# Nanobody edits at the surface of HPr

A lone tryptophan sits near the end of the last helix of HPr, a phosphocarrier protein from Bacillus. It marks one side of the target site, with a cluster of acidic residues on the other. All structures and binding changes described here are computational predictions, not experimental observations.

The target sequence: MRIEKNLIVTRKDGIYARPASEIVDGLKDYSCSVEFIFNDKKINAKSILQLMGLAVKRGAEIHVILDGEDADDALVFMQWFFK

The starting binder, a nanobody (VHH): QVQLQESGGGLVQPGGSLRLSCAASGFIFSRSPMNWVRQAPGEGREWVSSISLRTGSTFYADSVKGRFTIARDNVKNTLYLLMDSLKSDDTAVYYCARGEPNLQSDNLPFDSWGQGTQVTVSS

Predicted starting complex, target first:
């Protein structure tokens, strides 16, 4: 199952060290692959170093690609995280 | 035909506990995302909690986190909401609902809803 969705980064600090760590920790529970695309960079959202290197600020829109058996569940986590 | 029926509501004092149940029939319960939503008098519907389809991951509104627990029993086809440390602000009609939540939106895009059960927290 492959899902693509645009999400708005709503965290005050964008995707810096703490939010990046929380994303990686939350995504551990899902077997699907999760990629973010921002400013023509595609990164593995399960890699804290790649997430931090993206330097996404609050209010930015990211494109998320989820692929695997539990991609729908992982999307709900990402939507909750940026609720 | 999809049917959802809530029960377990009632009058309780602040600090009290309740367990809500939602009996489900007419669909494959174990393969359905399930949710609790509440509506206080004169207010819109507020998402409370979700349990995910595949992994059983649970999510809670900030207003209830740490106090409420969503649970699913696939043998009994029943969704639960265990409510502890109840406050007057928890007074509402509680609905169970089937469908994928869209938590970055104010929409409640659920395809099936129960009739609701009243919870009243009175000092």
């Amino acid at each position: 199952m492959r899902i693509e969705k645009n999400l708005i980064v709503t965290r005050k600090d964008g995707i810096y060290a703490r939010p990046a760590s929380e994303i990686v920790d939350g995504l551990k529970d899902y077997s699907c692959s999760v990629e973010f695309i921002f400013n023509d960079k595609k990164i593995n959202a399960k890699s804290i170093l790649q997430l931090m290197g993206l330097a996404v600020k609050r209010g930015a829109e990211i494109h998320v690609i989820l692929d695997g058996e539990d991609a729908d569940d992982a999307l709900v986590f990402m939507q909750w995280f940026f609720k | 035909q999809v049917q959802l029926q809530e029960s377990g509501g009632g009058l309780v004092q602040p600090g009290g506990s309740l367990r809500l149940s939602c009996a489900a029939s007419g669909f494959i319960f174990s393969r359905s995302p399930m949710n609790w939503v509440r509506q206080a008098p004169g207010e819109g519907r507020e998402w409370v909690s979700s349990i995910s389809l595949r992994t059983g991951s649970t999510f809670y509104a900030d207003s209830v986190k740490g106090r409420f627990t969503i649970a699913r029993d696939n043998v009994k086809n029943t969704l639960y909401l265990l409510m502890d440390s109840l406050k007057s602000d928890d007074t509402a009609v509680y609905y169970c609902a089937r469908g994928e939540p869209n938590l970055q939106s104010d929409n409640l895009p659920f395809d099936s809803w129960g009739q609701g059960t009243q919870v009243t927290v009175s000092s």

Numbering runs sequentially along each chain rather than following an antibody scheme. The tryptophan is target W80, initially contacted by binder W47 in the framework, F59 in the CDR2 loop and L103 in CDR3. Binder residues 52 to 55 gather around target D73. Each design is built on and compared with the baseline, the best design so far.

## L53→N/S57→N

Does L53→N/S57→N compromise binding relative to the starting baseline? Yes, predicted binding weakens.

In CDR2, the backbone of L53 hydrogen bonds to target D73, and S57 bonds to target Y30. With both asparagines, the binder cannot be placed reliably, so the contacts offer no explanation.

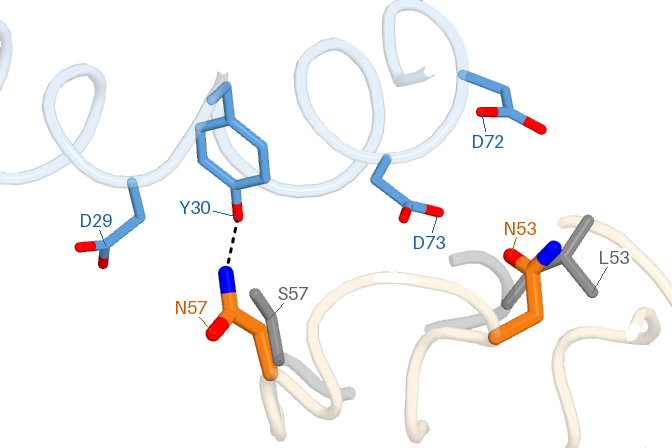
L53→N/S57→N near target D29, Y30, D72 and D73, with old side chains gray, new ones orange and target residues blue. The close-ups each come from a single predicted structure, whose polar contacts are dashed; some don't hold up in repeat predictions, and the text doesn't count them.

## S52→H/L103→H

Is S52→H/L103→H positive, negative or null for affinity? Negative, the prediction says.

Binder S52 hydrogen bonds to target D73, while L103 rests against target Q79, W80 and K83. No dependable complex emerges for the variant. Histidine may crowd the serine's small site, but either edit could be responsible.

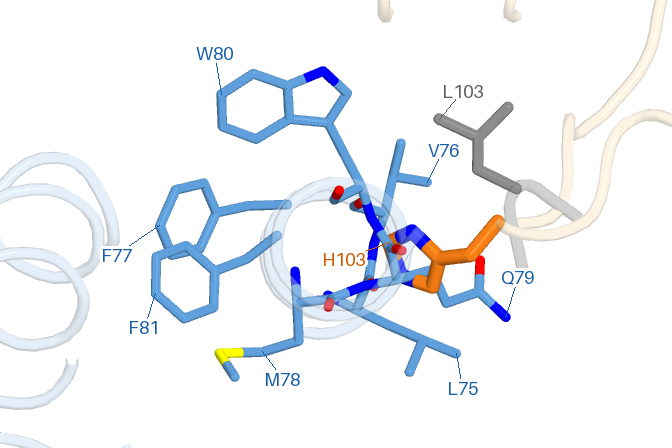
L103→H, overlaid on the baseline pose, near target V76, Q79 and W80.

## S52→G/L53→N

Does S52→G/L53→N outperform the baseline? Yes, it is predicted to bind better, and both edits carry forward.

Binder G52 gives up serine's hydrogen bond to target D73. N53 keeps the backbone bond and adds hydrogen bonds to target D72 and D73, natural partners for an amide. Elsewhere, binder P33 settles against target D72 and V76, and binder E100 against D72, while binder R54 loses some packing and its salt bridge to D72. Glycine may let the loop adjust around the asparagine, though neither edit can take sole credit.

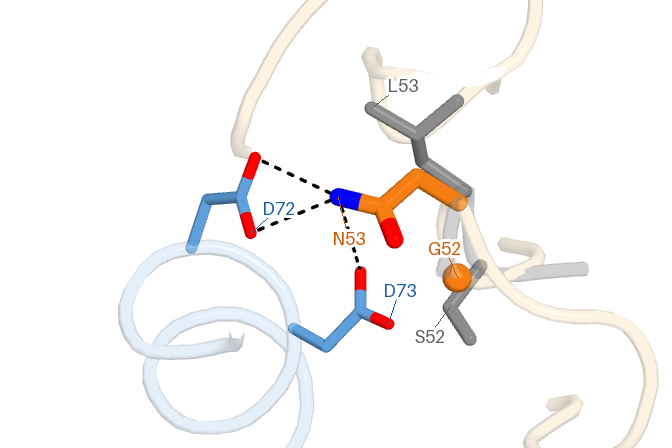
S52→G/L53→N beside target D72 and D73.

## R31→F

What does R31→F do to affinity? Nothing meaningful: predicted affinity holds steady, and the baseline keeps R31.

Both side chains at this CDR1 position only graze target D72, which probably explains the tolerance. Nearby, binder T55 gains a hydrogen bond to target D73 as N53 loses one, and binder P33 slips off D72.

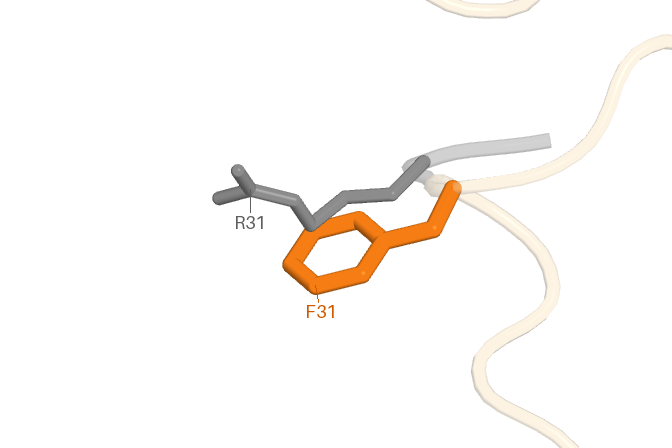
R31→F, with no target residue close enough to be drawn.

## N53→E

Should N53→E be avoided? Yes, predicted binding drops sharply.

Binder N53 hydrogen bonds to target D72 and D73. The variant has no trustworthy structure, but glutamate replaces a hydrogen bond donor with a negative charge that both aspartates would likely repel.

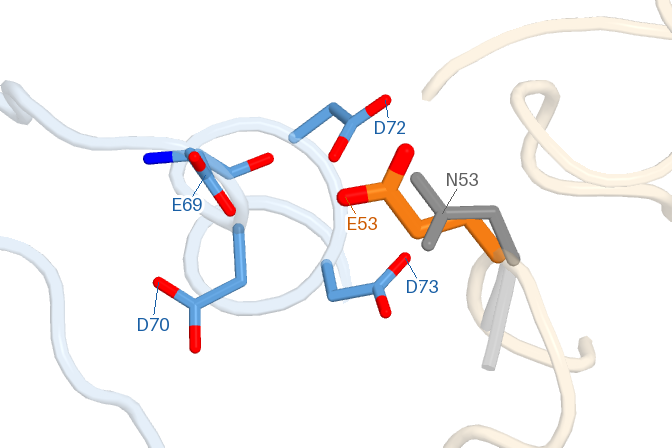
N53→E, overlaid on the baseline pose, near target E69, D70, D72 and D73.

## N53→D/S57→D

Does N53→D/S57→D compromise binding? Yes, the predicted loss is severe.

In the baseline, binder N53 bonds to target D72 and D73, and S57 to target Y30, next to target D29. Both new carboxylates would therefore lie near acids. Repulsion is plausible, though no reliable complex is available to show it.

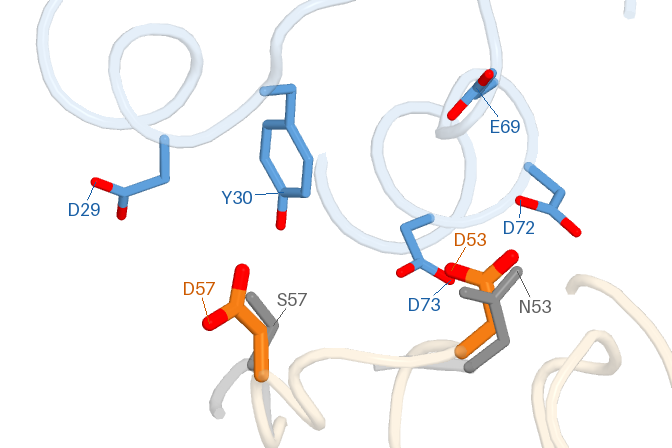
N53→D/S57→D, overlaid on the baseline pose, near target D29, Y30, D72 and D73.

## F59→V/E100→P

How does F59→V/E100→P rate for affinity? Strongly negative, by prediction.

Binder F59 covers target V76, F77 and W80, and E100 lies against target D72 and L75. The variant's placement is uncertain. Valine may be too short for the hydrophobic patch, and proline may distort CDR3, but their effects cannot be separated.

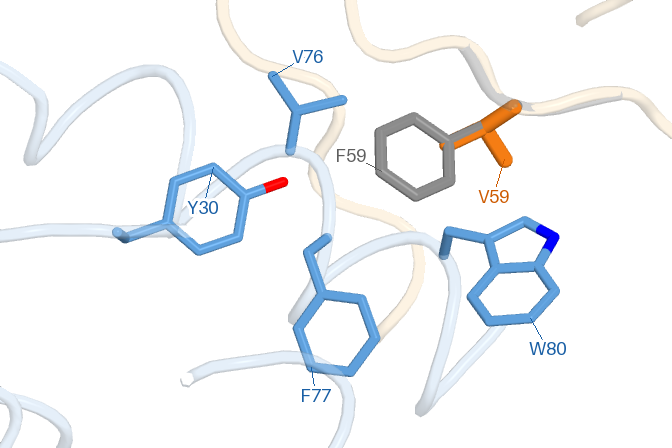
F59→V, overlaid on the baseline pose, near target V76, F77 and W80.

## R31→Y/N102→S

Does R31→Y/N102→S bind better than the baseline? No, it is predicted to fall far short.

Binder R31 only brushes target D72, and N102 scarcely reaches target K5 and Q79. The variant finds no convincing fit, a result these faint contacts do not explain.

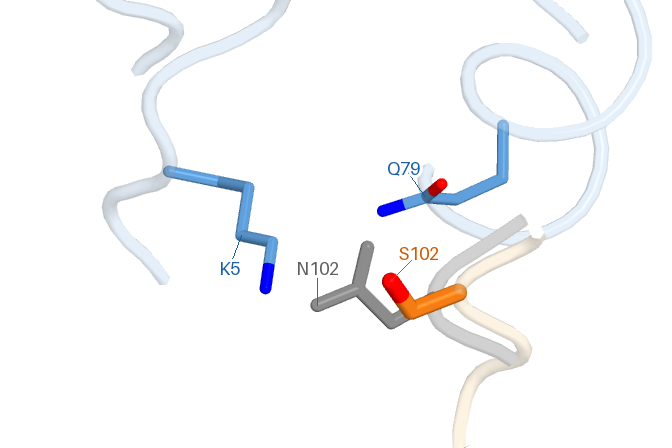
N102→S, overlaid on the baseline pose, near target K5 and Q79.

## E100→I

What does E100→I do to affinity? It greatly raises predicted affinity, and I100 joins G52 and N53 in the baseline.

Binder E100 holds a negative charge close to target D72. Isoleucine lies against the same target residues, D72 and L75, without that charge. The gain probably reflects relief from repulsion, along with a more hydrophobic partner for L75.

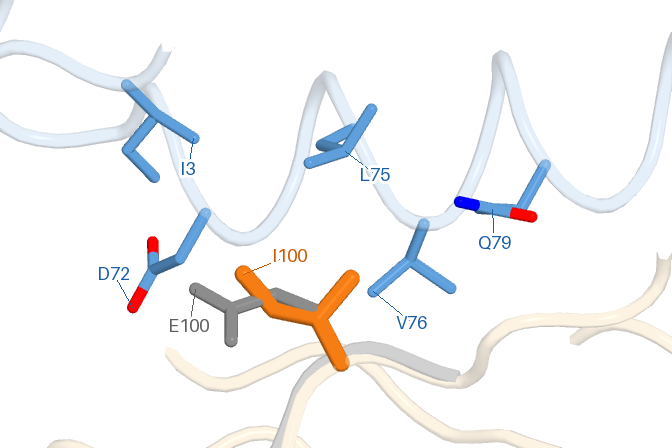
E100→I near target D72, L75 and V76.

## G52→L

Should G52→L be avoided? Yes, computed binding falls steeply.

Binder G52 hardly meets target D73, whereas leucine presses against target Y30, D73 and V76. Meanwhile, binder S57 loses its hydrogen bond to Y30. The added bulk seems to disturb how CDR2 sits, so more contact need not mean a better fit.

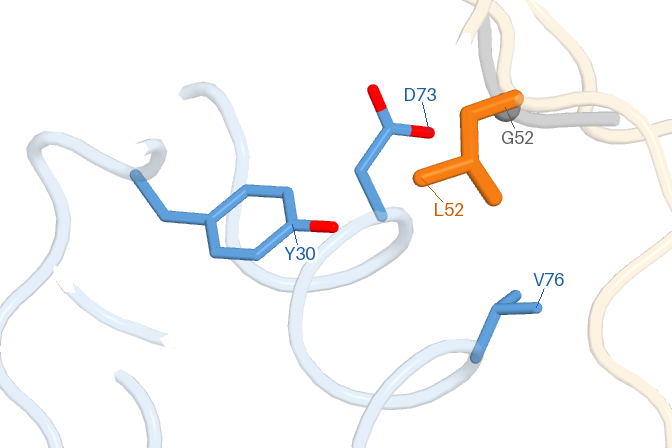
G52→L among target Y30, D73 and V76.

## R54→K/I100→E

Does R54→K/I100→E compromise binding? Yes, modelled binding is far weaker.

Binder K54 keeps arginine's backbone bond to target D73, while its packing shifts from target E69 and D70 to D70 and D73. Binder E100 restores the negative charge beside target D72. Given the effect of E100→I alone, that reversal could explain the loss, leaving lysine's contribution unknown.

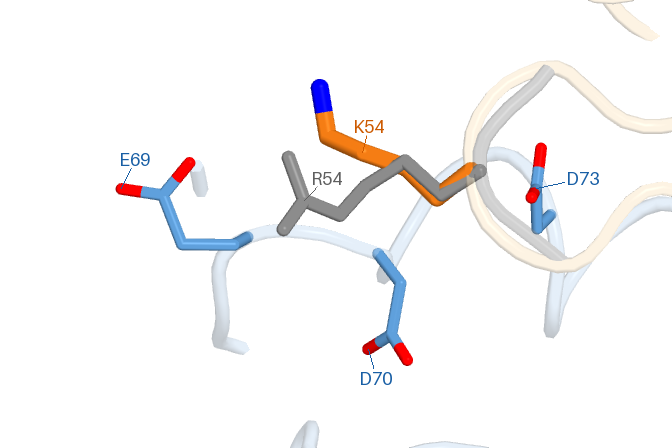
R54→K beside target E69, D70 and D73.

## Q104→Y

Is Q104→Y positive, negative or null for affinity? The predicted effect is heavily negative.

Binder Q104 hydrogen bonds to the target backbone at I8 and F82, bridging a strand and the helix. Tyrosine keeps the I8 bond and leans on target L7 instead of I8, but loses the F82 bond. Its single hydroxyl apparently cannot reproduce the amide's bridge.

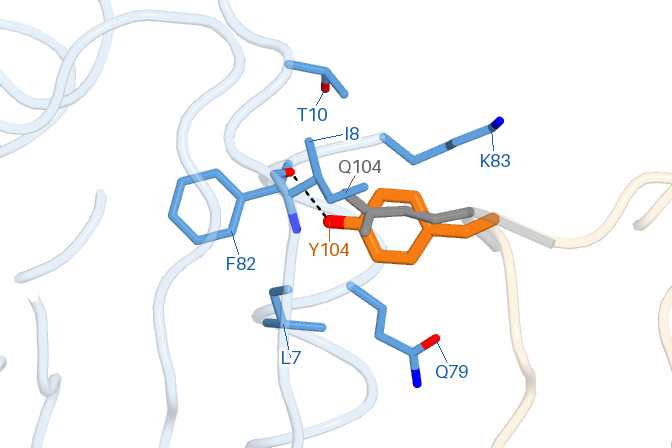
Q104→Y near target L7, I8 and F82.

## F59→N

Does F59→N outperform the baseline? No, it is expected to bind far more weakly.

The ring of binder F59 lies against target V76, F77 and W80. With asparagine, no clear binding arrangement emerges. A small polar side chain probably leaves this hydrophobic patch poorly covered, consistent with the earlier design containing valine.

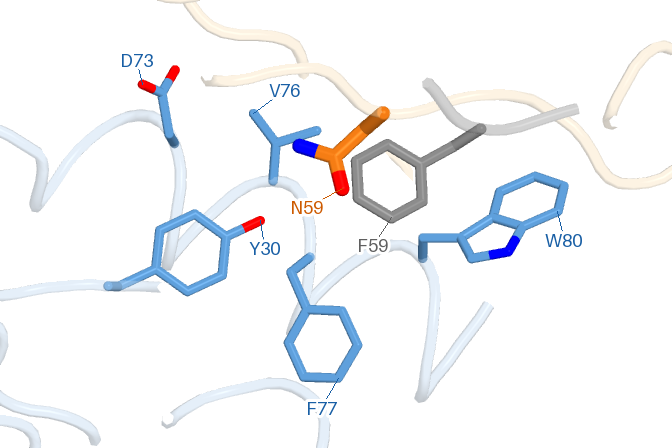
F59→N near target V76, F77 and W80.

## L103→Y

What does L103→Y do to affinity? It lowers predicted affinity by a wide margin.

Binder L103 touches target Q79 and K83 and makes a backbone hydrogen bond to Q79. Tyrosine also reaches target W80, but the bond disappears and binder W47 loses contact with K83. The larger ring may push CDR3 out of position.

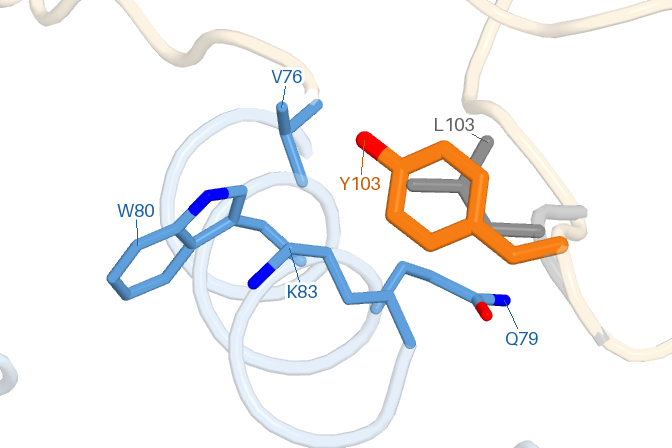
L103→Y beside target Q79, W80 and K83.

## N53→D/N102→G

Should N53→D/N102→G be avoided? Yes, predicted binding is much poorer.

Binder N53 bonds to target D72 and D73, while N102 only skims target K5 and Q79. The variant cannot be positioned with confidence. An acid at 53 again suggests repulsion, but glycine could also loosen CDR3.

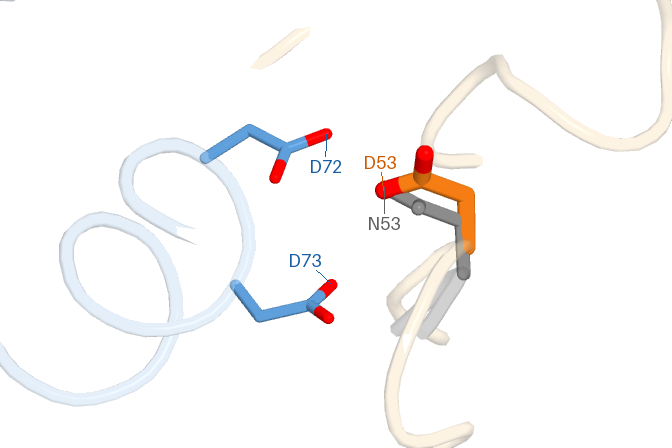
N53→D beside target D72 and D73.

## N53→H/S57→N

Does N53→H/S57→N compromise binding? No, predicted binding improves, and both edits enter the baseline.

Binder H53 keeps a hydrogen bond to target D72 and the backbone bond to D73, trading the other D73 bond for packing. Binder N57 retains the bond to target Y30 and adds one to target D29. That longer reach may help, though neither edit is isolated. S57→N also appears in the weaker L53→N/S57→N design, so its value may depend on its neighbours.

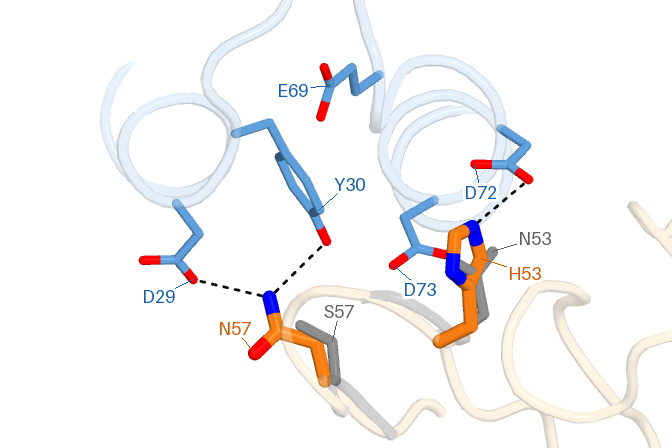
N53→H/S57→N near target D29, Y30, D72 and D73.

## The resulting design

The best design overall carries S52→G/L53→H/S57→N/E100→I. It is predicted to bind far better than the start, with a confidently modelled interface.

Its sequence: QVQLQESGGGLVQPGGSLRLSCAASGFIFSRSPMNWVRQAPGEGREWVSSIGHRTGNTFYADSVKGRFTIARDNVKNTLYLLMDSLKSDDTAVYYCARGIPNLQSDNLPFDSWGQGTQVTVSS

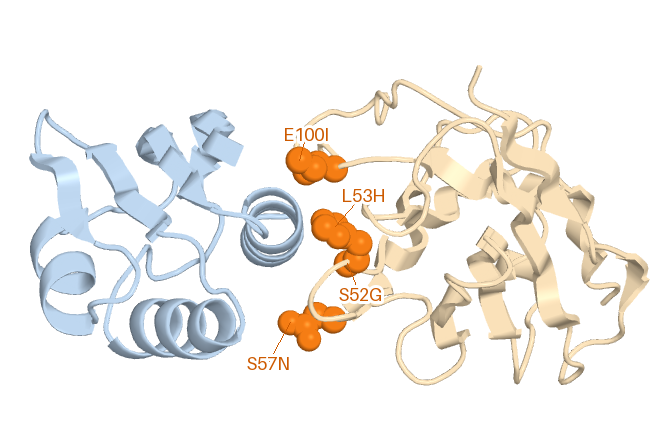
The whole complex, with the target pale blue, the binder pale orange and side chains that differ from the start as orange spheres.

## What HPr wants from a binder

Around target D72 and D73, the predictions favor a hydrogen bond donor, histidine or asparagine, at binder position 53, with tiny glycine at 52. The clearest single gain comes from uncharged, hydrophobic isoleucine at 100. In the best design, binder R54 forms a salt bridge with target E69, and a neutral polar side chain at 57 reaches target D29 and Y30.

Toward target W80, the predictions favor keeping the binder's aromatic F59, aliphatic L103 and backbone-bridging Q104, with W47 packed alongside. They disfavor acids at 53 and 100, bulk at 52, small side chains at 59 and rings at 103 or 104. Binder N102 also merits caution, although its replacements appear only alongside other edits.